Client: Which surface of the target does this nanobody cover? The target is the colicin D C-terminal domain-containing protein from an unclassified Microcoleaceae, possibly just one domain of it.

Target sequence: MNFRKKSTPKKSKIIKSGKKCITKSGKKSRKHIKQSIKKRIYFQNKQLQEKFKHASDFGIQESWSLQNLTKFQIAIENHLQSSTTKVRRGTFRRMPVVHYFDPQTALNVFSDDKGYFISGWKLKENQLKAIIDTGNIGGG

Starting nanobody: QVQLVESGGGLVQAGGSLRLSCAASGFTIKTNIMAWYRQAPGKEREWVAAISDDGSDTKYADSVKGRFTISRDNAKNTVYLQMNSLKPEDTAVYYCYVAGGGGYWGQGTQVTVSA

Folding the sequences together gives this model.
Amino acid sequence: MNFRKKSTPKKSKIIKSGKKCITKSGKKSRKHIKQSIKKRIYFQNKQLQEKFKHASDFGIQESWSLQNLTKFQIAIENHLQSSTTKVRRGTFRRMPVVHYFDPQTALNVFSDDKGYFISGWKLKENQLKAIIDTGNIGGG
Amino acid sequence: QVQLVESGGGLVQAGGSLRLSCAASGFTIKTNIMAWYRQAPGKEREWVAAISDDGSDTKYADSVKGRFTISRDNAKNTVYLQMNSLKPEDTAVYYCYVAGGGGYWGQGTQVTVSA
């Protein structure tokens, strides 16, 4: 087990955005509600455990455990459901991904094109700008 | 369609016991870590217990250790919480949570422990 606690609380930074996330829905429902679209991605426990090294950015300072893995996934889901979290298609290390990023907290979570969780962390200022401008991070 | 349904809650006197069930449908739980959370009025939802996919590992909040037992029956696609020696401070809505997949919650079942 290689998880470590991160002790530093993160403060969100409000970033002036010049562009709105691309919103699209290929699904039409007879009872379409005009509120926010639920943002849902799919998790594999092994991937959550591997990426638990980022859990402190999501408020989990404790080491990995059954408890803290569930807390990590819940924290990611709360981030996805936040009204300030935006969706942007882009890349990570040239791989197609969907970013779920919040300019106020600087948190980003991204999935593959099938909706499976890849990773997430608190973005540095240049990474947030790159997602806003192009959707591409992790140049390689 | 994925669904988690909790049952077994109710009103019980302090010192009593209840057994909660969480039945899953639309997916099989055999590859998932399962957890119980609870939420008392005016408080944030808090973790109670978790169990590994094969049932070989369990963890409990300090406030319930020795009194509560989480278990699973993968053939019935169900997770249980046996709650013994109940105290008024255990009064809450209890929620089942699946880690992995889409991260689903049940609708909750009320447990009320009277003095």
């Amino acid at each position: 087990m290689n998880f470590r606690k991160k002790s530093t609380p993160k403060k969100s930074k409000i970033i002036k955005s010049g562009k709105k996330c691309i919103t699209k829905s290929g699904k039409k429902s007879r009872k379409h509600i005009k509120q926010s679209i639920k943002k849902r991605i799919y998790f594999q426990n092994k991937q959550l455990q591997e990426k638990f090294k980022h859990a402190s950015d999501f408020g989990i300072q404790e080491s990995w455990s059954l408890q803290n893995l569930t807390k990590f996934q819940i924290a990611i889901e709360n981030h996805l459901q936040s009204s300030t979290t935006k969706v942007r298609r882009g890349t990570f290390r040239r791989m197609p991904v969907v970013h779920y990023f919040d300019p106020q907290t600087a948190l980003n979570v991204f999935s593959d094109d099938k909706g499976y969780f890849i990773s997430g962390w608190k973005l540095k200022e240049n990474q947030l700008k790159a997602i806003i401008d192009t959707g591409n991070i992790g140049g390689g | 369609q994925v669904q988690l349904v909790e049952s077994g809650g109710g009103l019980v006197q302090a010192g009593g016991s209840l057994r909660l069930s969480c039945a899953a449908s639309g997916f099989t739980i055999k590859t998932n870590i399962m957890a119980w959370y609870r939420q008392a009025p005016g408080k944030e939802r808090e973790w109670v217990a978790a169990i590994s996919d094969d049932g070989s590992d369990t963890k409990y909040a300090d406030s319930v250790k020795g009194r509560f037992t989480i278990s699973r029956d993968n053939a019935k696609n169900t997770v249980y919480l046996q709650m013994n020696s109940l105290k008024p401070e255990d009064t809450a809505v209890y929620y089942c949570y699946v880690a992995g997949g889409g991260g689903y919650w049940g609708q909750g079942t009320q447990v009320t422990v009277s003095a």

Consultant: It covers a helical face including the target's Leu66, Gln67, Thr70, Gln73, Ile74 and Glu77, along with Asn45 and the loop from Arg40 to Phe43. Numbering is sequential along each chain, not an antibody scheme. All structures and binding effects here are predictions, not measurements. Each trial is compared with the parent sequence, the best design up to that point.

Client: What happens with Ala50 to Val in CDR2, together with Gly102 to Arg in CDR3?

Consultant: Predicted affinity is higher, so both carry forward. Val50 keeps alanine's contact with target Leu66 and also reaches Gln67. Arg102 trades a backbone hydrogen bond to target Arg40 for side-chain contact with Arg40 and Tyr42, despite bringing like charges together. Added packing may outweigh that repulsion, but neither mutation can be credited alone.

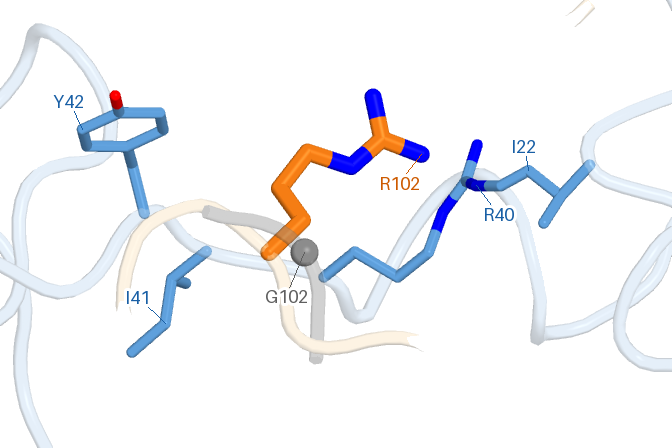
Gly102 to Arg near target Arg40, Ile41 and Tyr42, with the old side chain gray, the new one orange and target residues blue. Only one of the repeated predictions is pictured each time, with dashes for its possible hydrogen bonds; only those that persist from model to model count as bonds in the text.

Client: And Val50 to Asn?

Consultant: The calculation strongly disfavors it. Asparagine hydrogen-bonds to the backbone of target Leu66 but loses Gln67. One inference is that a polar amide beside leucine costs more to strip of water than the bond repays.

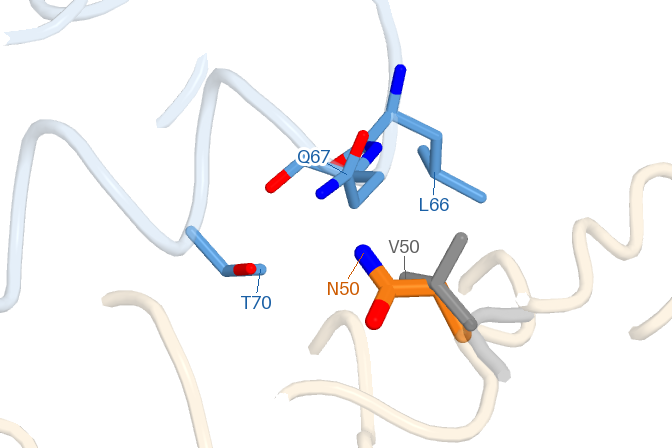
Val50 to Asn, with target Leu66, Gln67 and Thr70.

Client: How about Tyr97 to Trp, in CDR3?

Consultant: Predicted affinity is much lower. Tryptophan still lies against target Thr70 and Ile74, but tyrosine's hydrogen bonds to Gln73 and Glu77 disappear. A larger ring apparently cannot replace a well-placed hydroxyl.

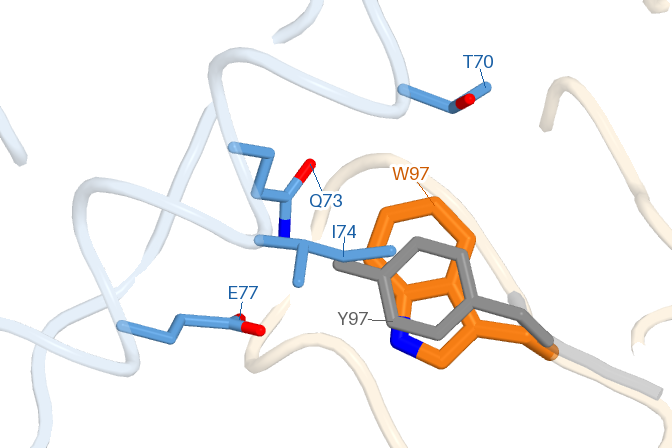
Tyr97 to Trp, with target Thr70, Gln73, Ile74 and Glu77.

Client: What does Arg102 to Tyr do?

Consultant: It is favored by the calculation and joins Val50 in the parent sequence. Tyrosine retains contact with target Arg40 and Tyr42 and adds Ile41. The neutral ring probably helps both by covering more of the loop and by removing a positive charge beside Arg40.

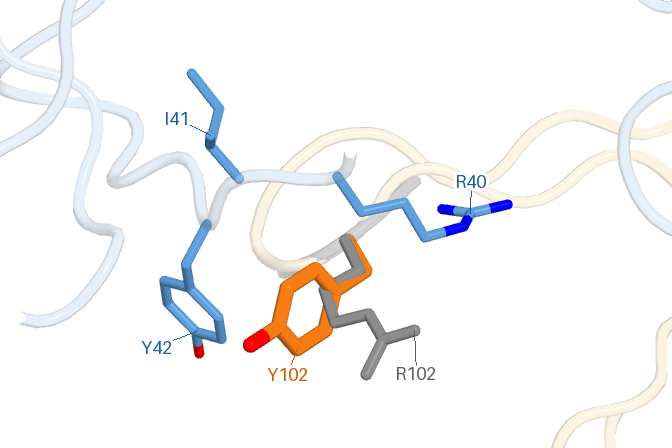
Arg102 to Tyr, with target Arg40, Ile41 and Tyr42.

Client: Suppose CDR3 takes Gly100 to His and Tyr102 to Ala?

Consultant: Predicted affinity falls sharply. His100 loses glycine's backbone hydrogen bond to target Gln73 and finds no lasting partner. Ala102 gains a backbone bond to target Arg40 but gives up Ile41, and the binder shifts. Either mutation could be responsible.

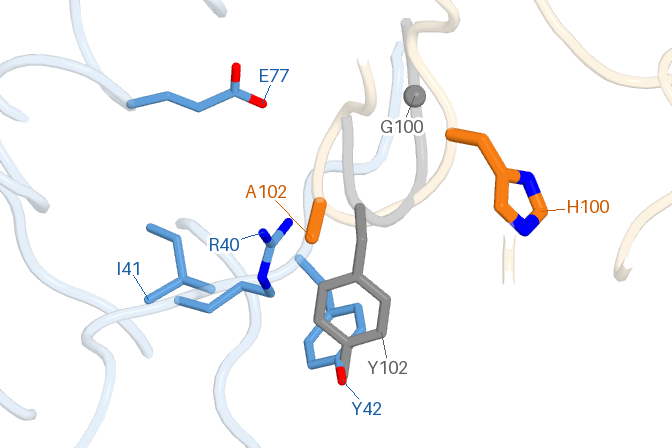
Gly100 to His and Tyr102 to Ala, with target Arg40, Ile41, Tyr42 and Glu77.

Client: What about Ala99 to Ile, also in CDR3?

Consultant: That is disfavored by the calculation. Alanine only grazes target Thr70 and Gln73, whereas isoleucine rests against Thr70. The binder moves, gaining backbone hydrogen bonds to target Asn45 and Gln73 but losing Val50's contact with target Gln67 and Gly103's backbone bond to target Arg40. The bulk may be nudging it out of place.

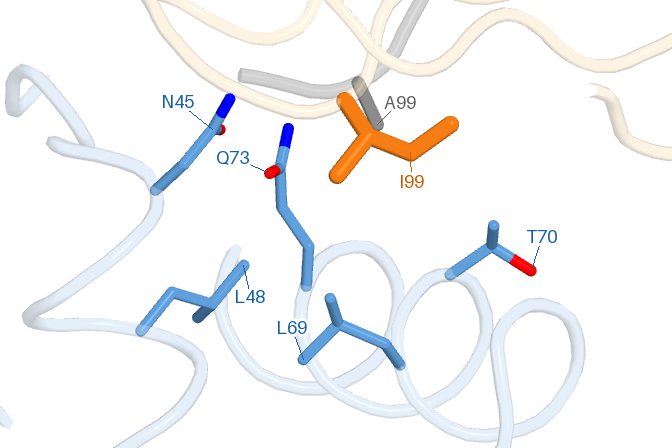
Ala99 to Ile, with target Asn45, Leu48, Leu69, Thr70 and Gln73.

Client: And Ser52 to Gly in CDR2, combined with Tyr97 to Met?

Consultant: The pair gives much lower predicted affinity. Gly52 keeps little of serine's contact with target Leu66. Met97 touches target Thr70 and Ile74 but loses the hydrogen bonds to Gln73 and Glu77, and the binder shifts. This trial cannot separate the two effects.

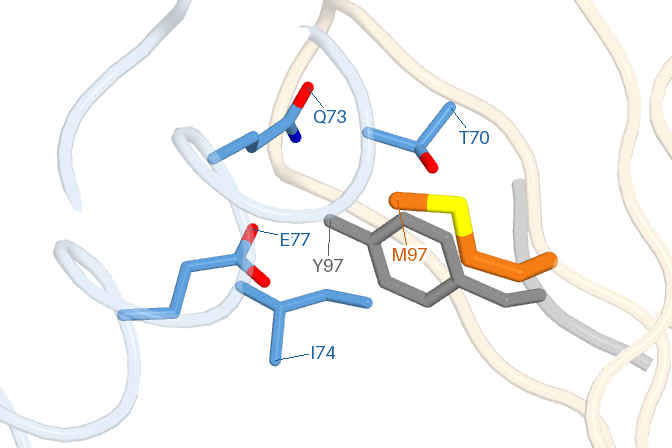
Tyr97 to Met, with target Thr70, Gln73, Ile74 and Glu77.

Client: How does Ser52 to Tyr fare?

Consultant: It is heavily disfavored by the calculation. Serine sits against target Leu66, but with tyrosine the binder cannot be placed reliably. Crowding is plausible, though there are no dependable contacts to confirm it.

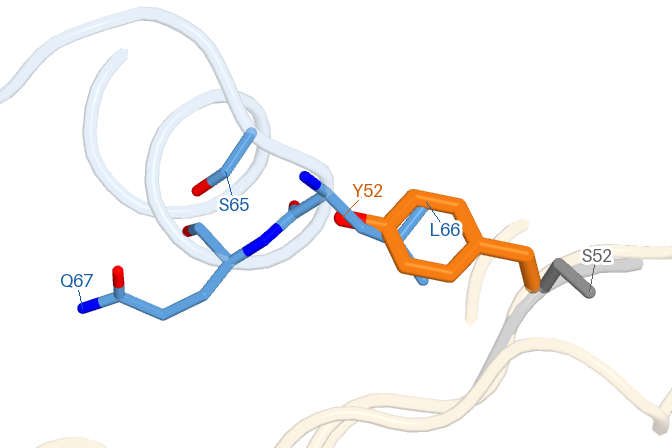
Ser52 to Tyr, laid onto the parent sequence's pose, with target Ser65, Leu66 and Gln67.

Client: What of Ala99 to Leu with Tyr102 to Arg?

Consultant: Predicted affinity is far lower. Leu99 reaches target Leu48, Leu69, Thr70 and Gln73, well beyond alanine's light touch. Arg102 makes a backbone hydrogen bond to target Arg40, but loses the ring's packing and restores the like-charge pairing. Arginine has already fared worse than tyrosine here, so leucine's own effect is unclear.

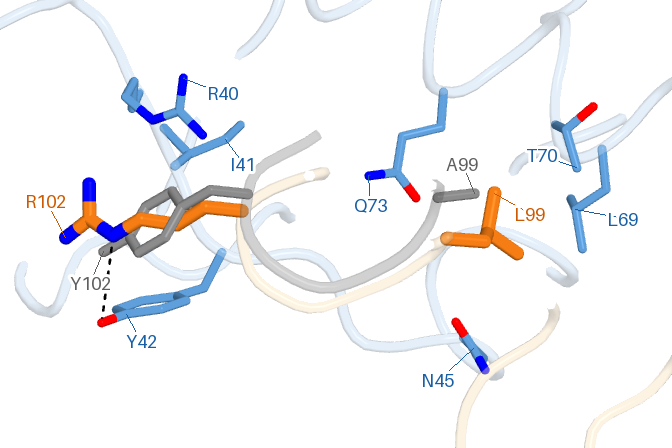
Ala99 to Leu and Tyr102 to Arg, with target Arg40, Tyr42, Leu69, Thr70 and Gln73.

Client: And Val50 to Leu?

Consultant: Predicted affinity is about unchanged, and valine stays. Leucine meets the same target residues, Leu66 and Gln67. As the binder shifts, Ala99 settles against target Thr70, while Ile33 leaves target Leu66 and Tyr37 loses its hydrogen bond to target Thr70. Either aliphatic side chain seems acceptable.

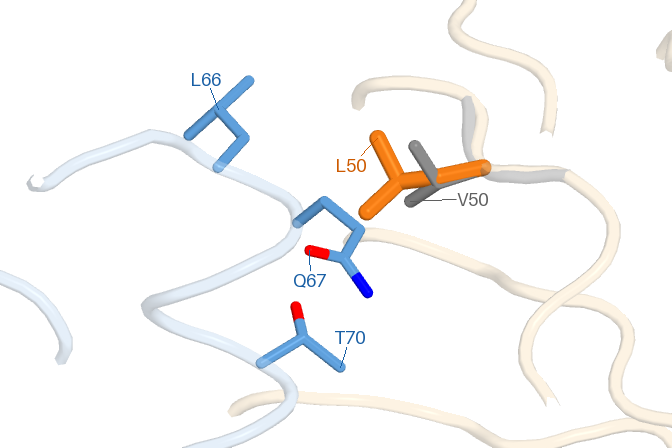
Val50 to Leu, with target Leu66, Gln67 and Thr70.

Client: What if CDR3 takes Ala99 to His and Gly103 to Arg?

Consultant: The calculation disfavors this by a wide margin and yields no trustworthy binding geometry. In the parent sequence, Ala99 skims target Thr70 and Gln73, and Gly103's backbone bonds to target Arg40. Bulk at either site, or positive charge near Arg40, might be the cause.

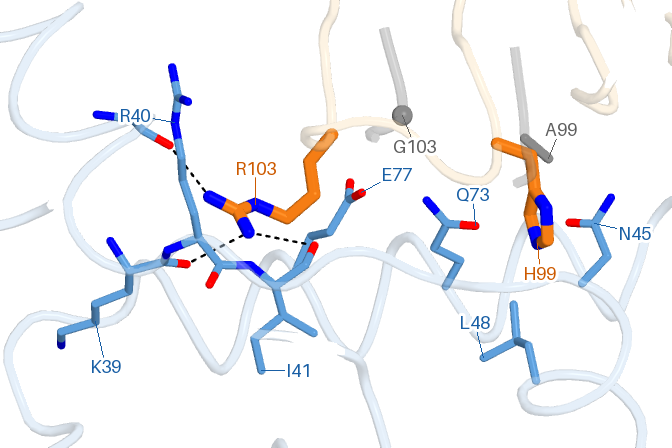
Ala99 to His and Gly103 to Arg, with target Lys39, Arg40, Asn45, Gln73 and Glu77.

Client: What is the effect of Tyr102 to Asp?

Consultant: Predicted affinity drops steeply. Although its charge complements target Arg40, aspartate forms no salt bridge and only brushes Ile41, Tyr42, Gln73 and Glu77. The binder moves, and Gly103 loses its bond to target Arg40. Covering this loop seems to matter more than offering an opposite charge.

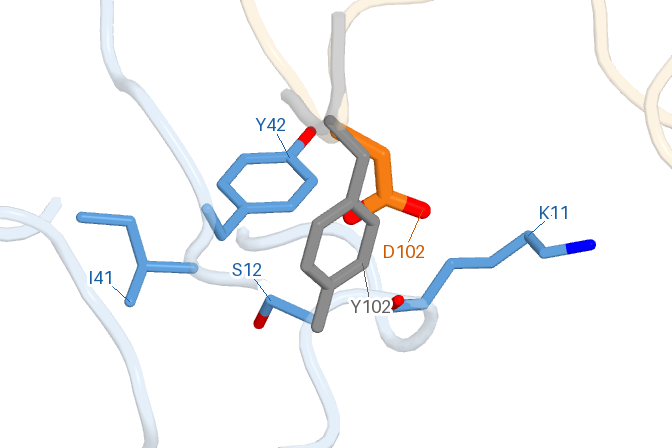
Tyr102 to Asp, with target Lys11, Ser12, Ile41 and Tyr42.

Client: And Tyr97 to Met by itself?

Consultant: It is strongly disfavored by the calculation, even with Ser52 intact. Methionine again contacts target Thr70 and Ile74 without bonding to Gln73 or Glu77, and the binder shifts. As with tryptophan, the missing hydroxyl is the likely explanation.

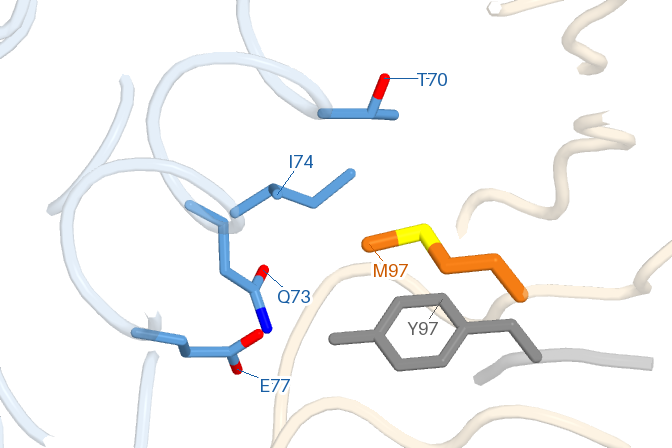
Tyr97 to Met alone, with target Thr70, Gln73, Ile74 and Glu77.

Client: What about Asn32 to Arg, in CDR1?

Consultant: Predicted affinity is higher, and Arg32 enters the parent sequence. Neither side chain touches the target consistently, so the contacts do not explain the gain.

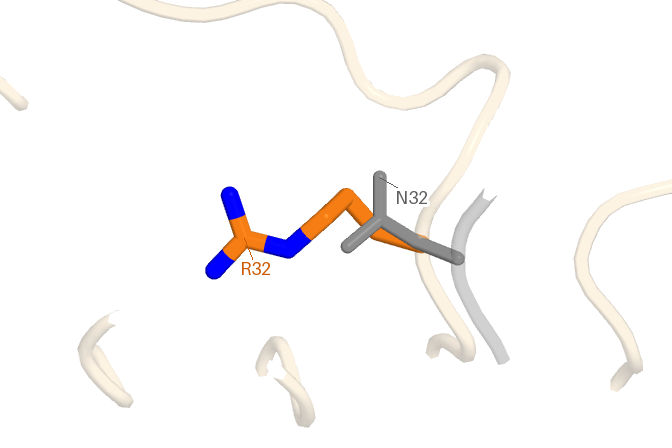
Asn32 to Arg, with no target residue close enough to be drawn.

Client: How do Gly100 to Ser and Tyr104 to Pro do in CDR3?

Consultant: Together they give far lower predicted affinity. Ser100 preserves the backbone bond to target Gln73, but Pro104 loses tyrosine's contact with target Arg40. Gly103's bond to that arginine also goes, as does Tyr102's contact with target Ile41. Proline may distort the loop, though serine could contribute too.

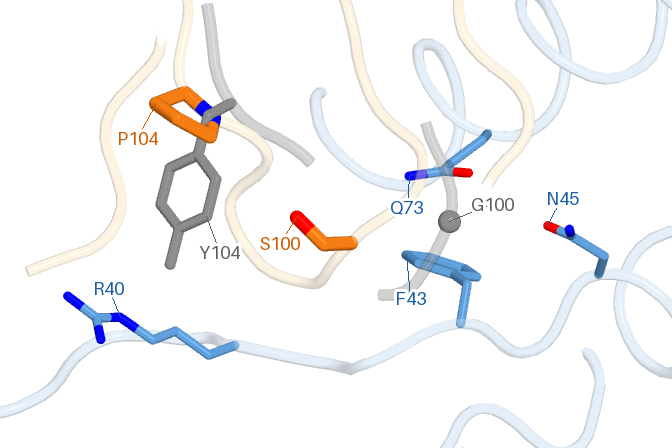
Gly100 to Ser and Tyr104 to Pro, with target Arg40, Phe43, Asn45 and Gln73.

Client: And Ala99 to Ser with Tyr104 to Trp?

Consultant: The combination is disfavored by the calculation. Ser99 adds hydrogen bonds to target Asn45 and Gln73, and binder Arg45 meets target Phe3, but Trp104 fails to hold tyrosine's contact with target Arg40. That loss may outweigh the gains, though neither mutation is isolated.

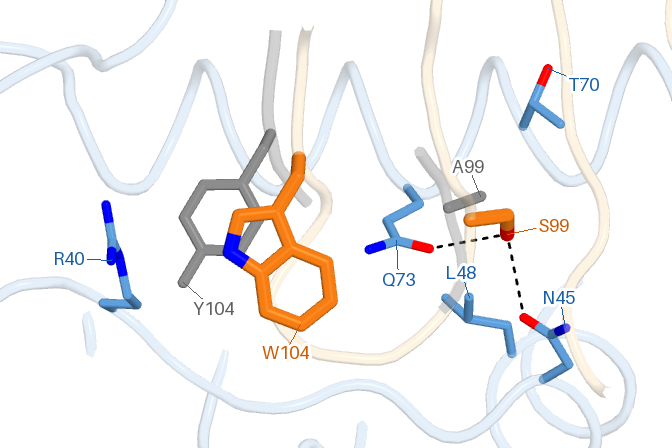
Ala99 to Ser and Tyr104 to Trp, with target Arg40, Asn45, Thr70 and Gln73.

Client: Which design is best overall?

Consultant: The one carrying Asn32 to Arg, Ala50 to Val and Gly102 to Tyr. Its predicted affinity is much higher than the starting nanobody's, and its interface is modelled with confidence.

Final sequence: QVQLVESGGGLVQAGGSLRLSCAASGFTIKTRIMAWYRQAPGKEREWVAVISDDGSDTKYADSVKGRFTISRDNAKNTVYLQMNSLKPEDTAVYYCYVAGGYGYWGQGTQVTVSA

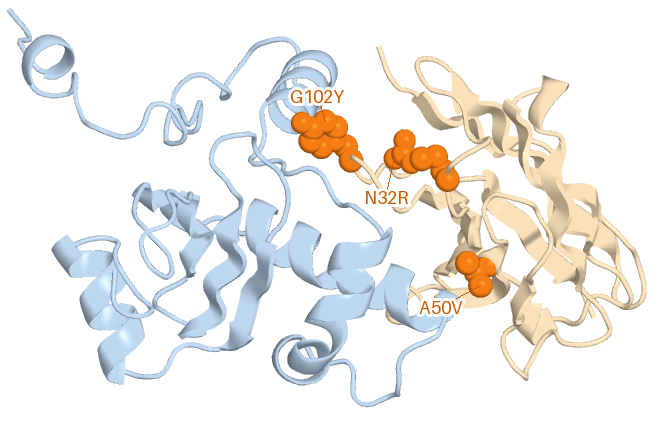
The final complex, with the target pale blue, the binder pale orange and side chains that differ from the start as orange spheres.

Client: So what does this target want from a binder?

Consultant: On the helical face, the predictions favor Tyr97, whose hydroxyl can bond to target Glu77, and valine or leucine at binder position 50 against target Leu66 and Gln67. The binder's Ile33, Tyr37, Trp47, Asp57 and Trp105 complete that surface, though none is varied here.

At the target's Arg40 loop, they favor a neutral aromatic ring, Tyr102, with Tyr104 retained. Binder glycines 100, 101 and 103 supply backbone hydrogen bonds to target Gln73, Phe43 and Arg40, respectively. Arg32 is favored without a clear structural reason.

The predictions argue against asparagine at binder position 50, tyrosine at 52, tryptophan or methionine at 97, isoleucine at 99 and either charge at 102. An extra hydrogen bond or contact does not guarantee higher predicted affinity, especially when existing ones are lost.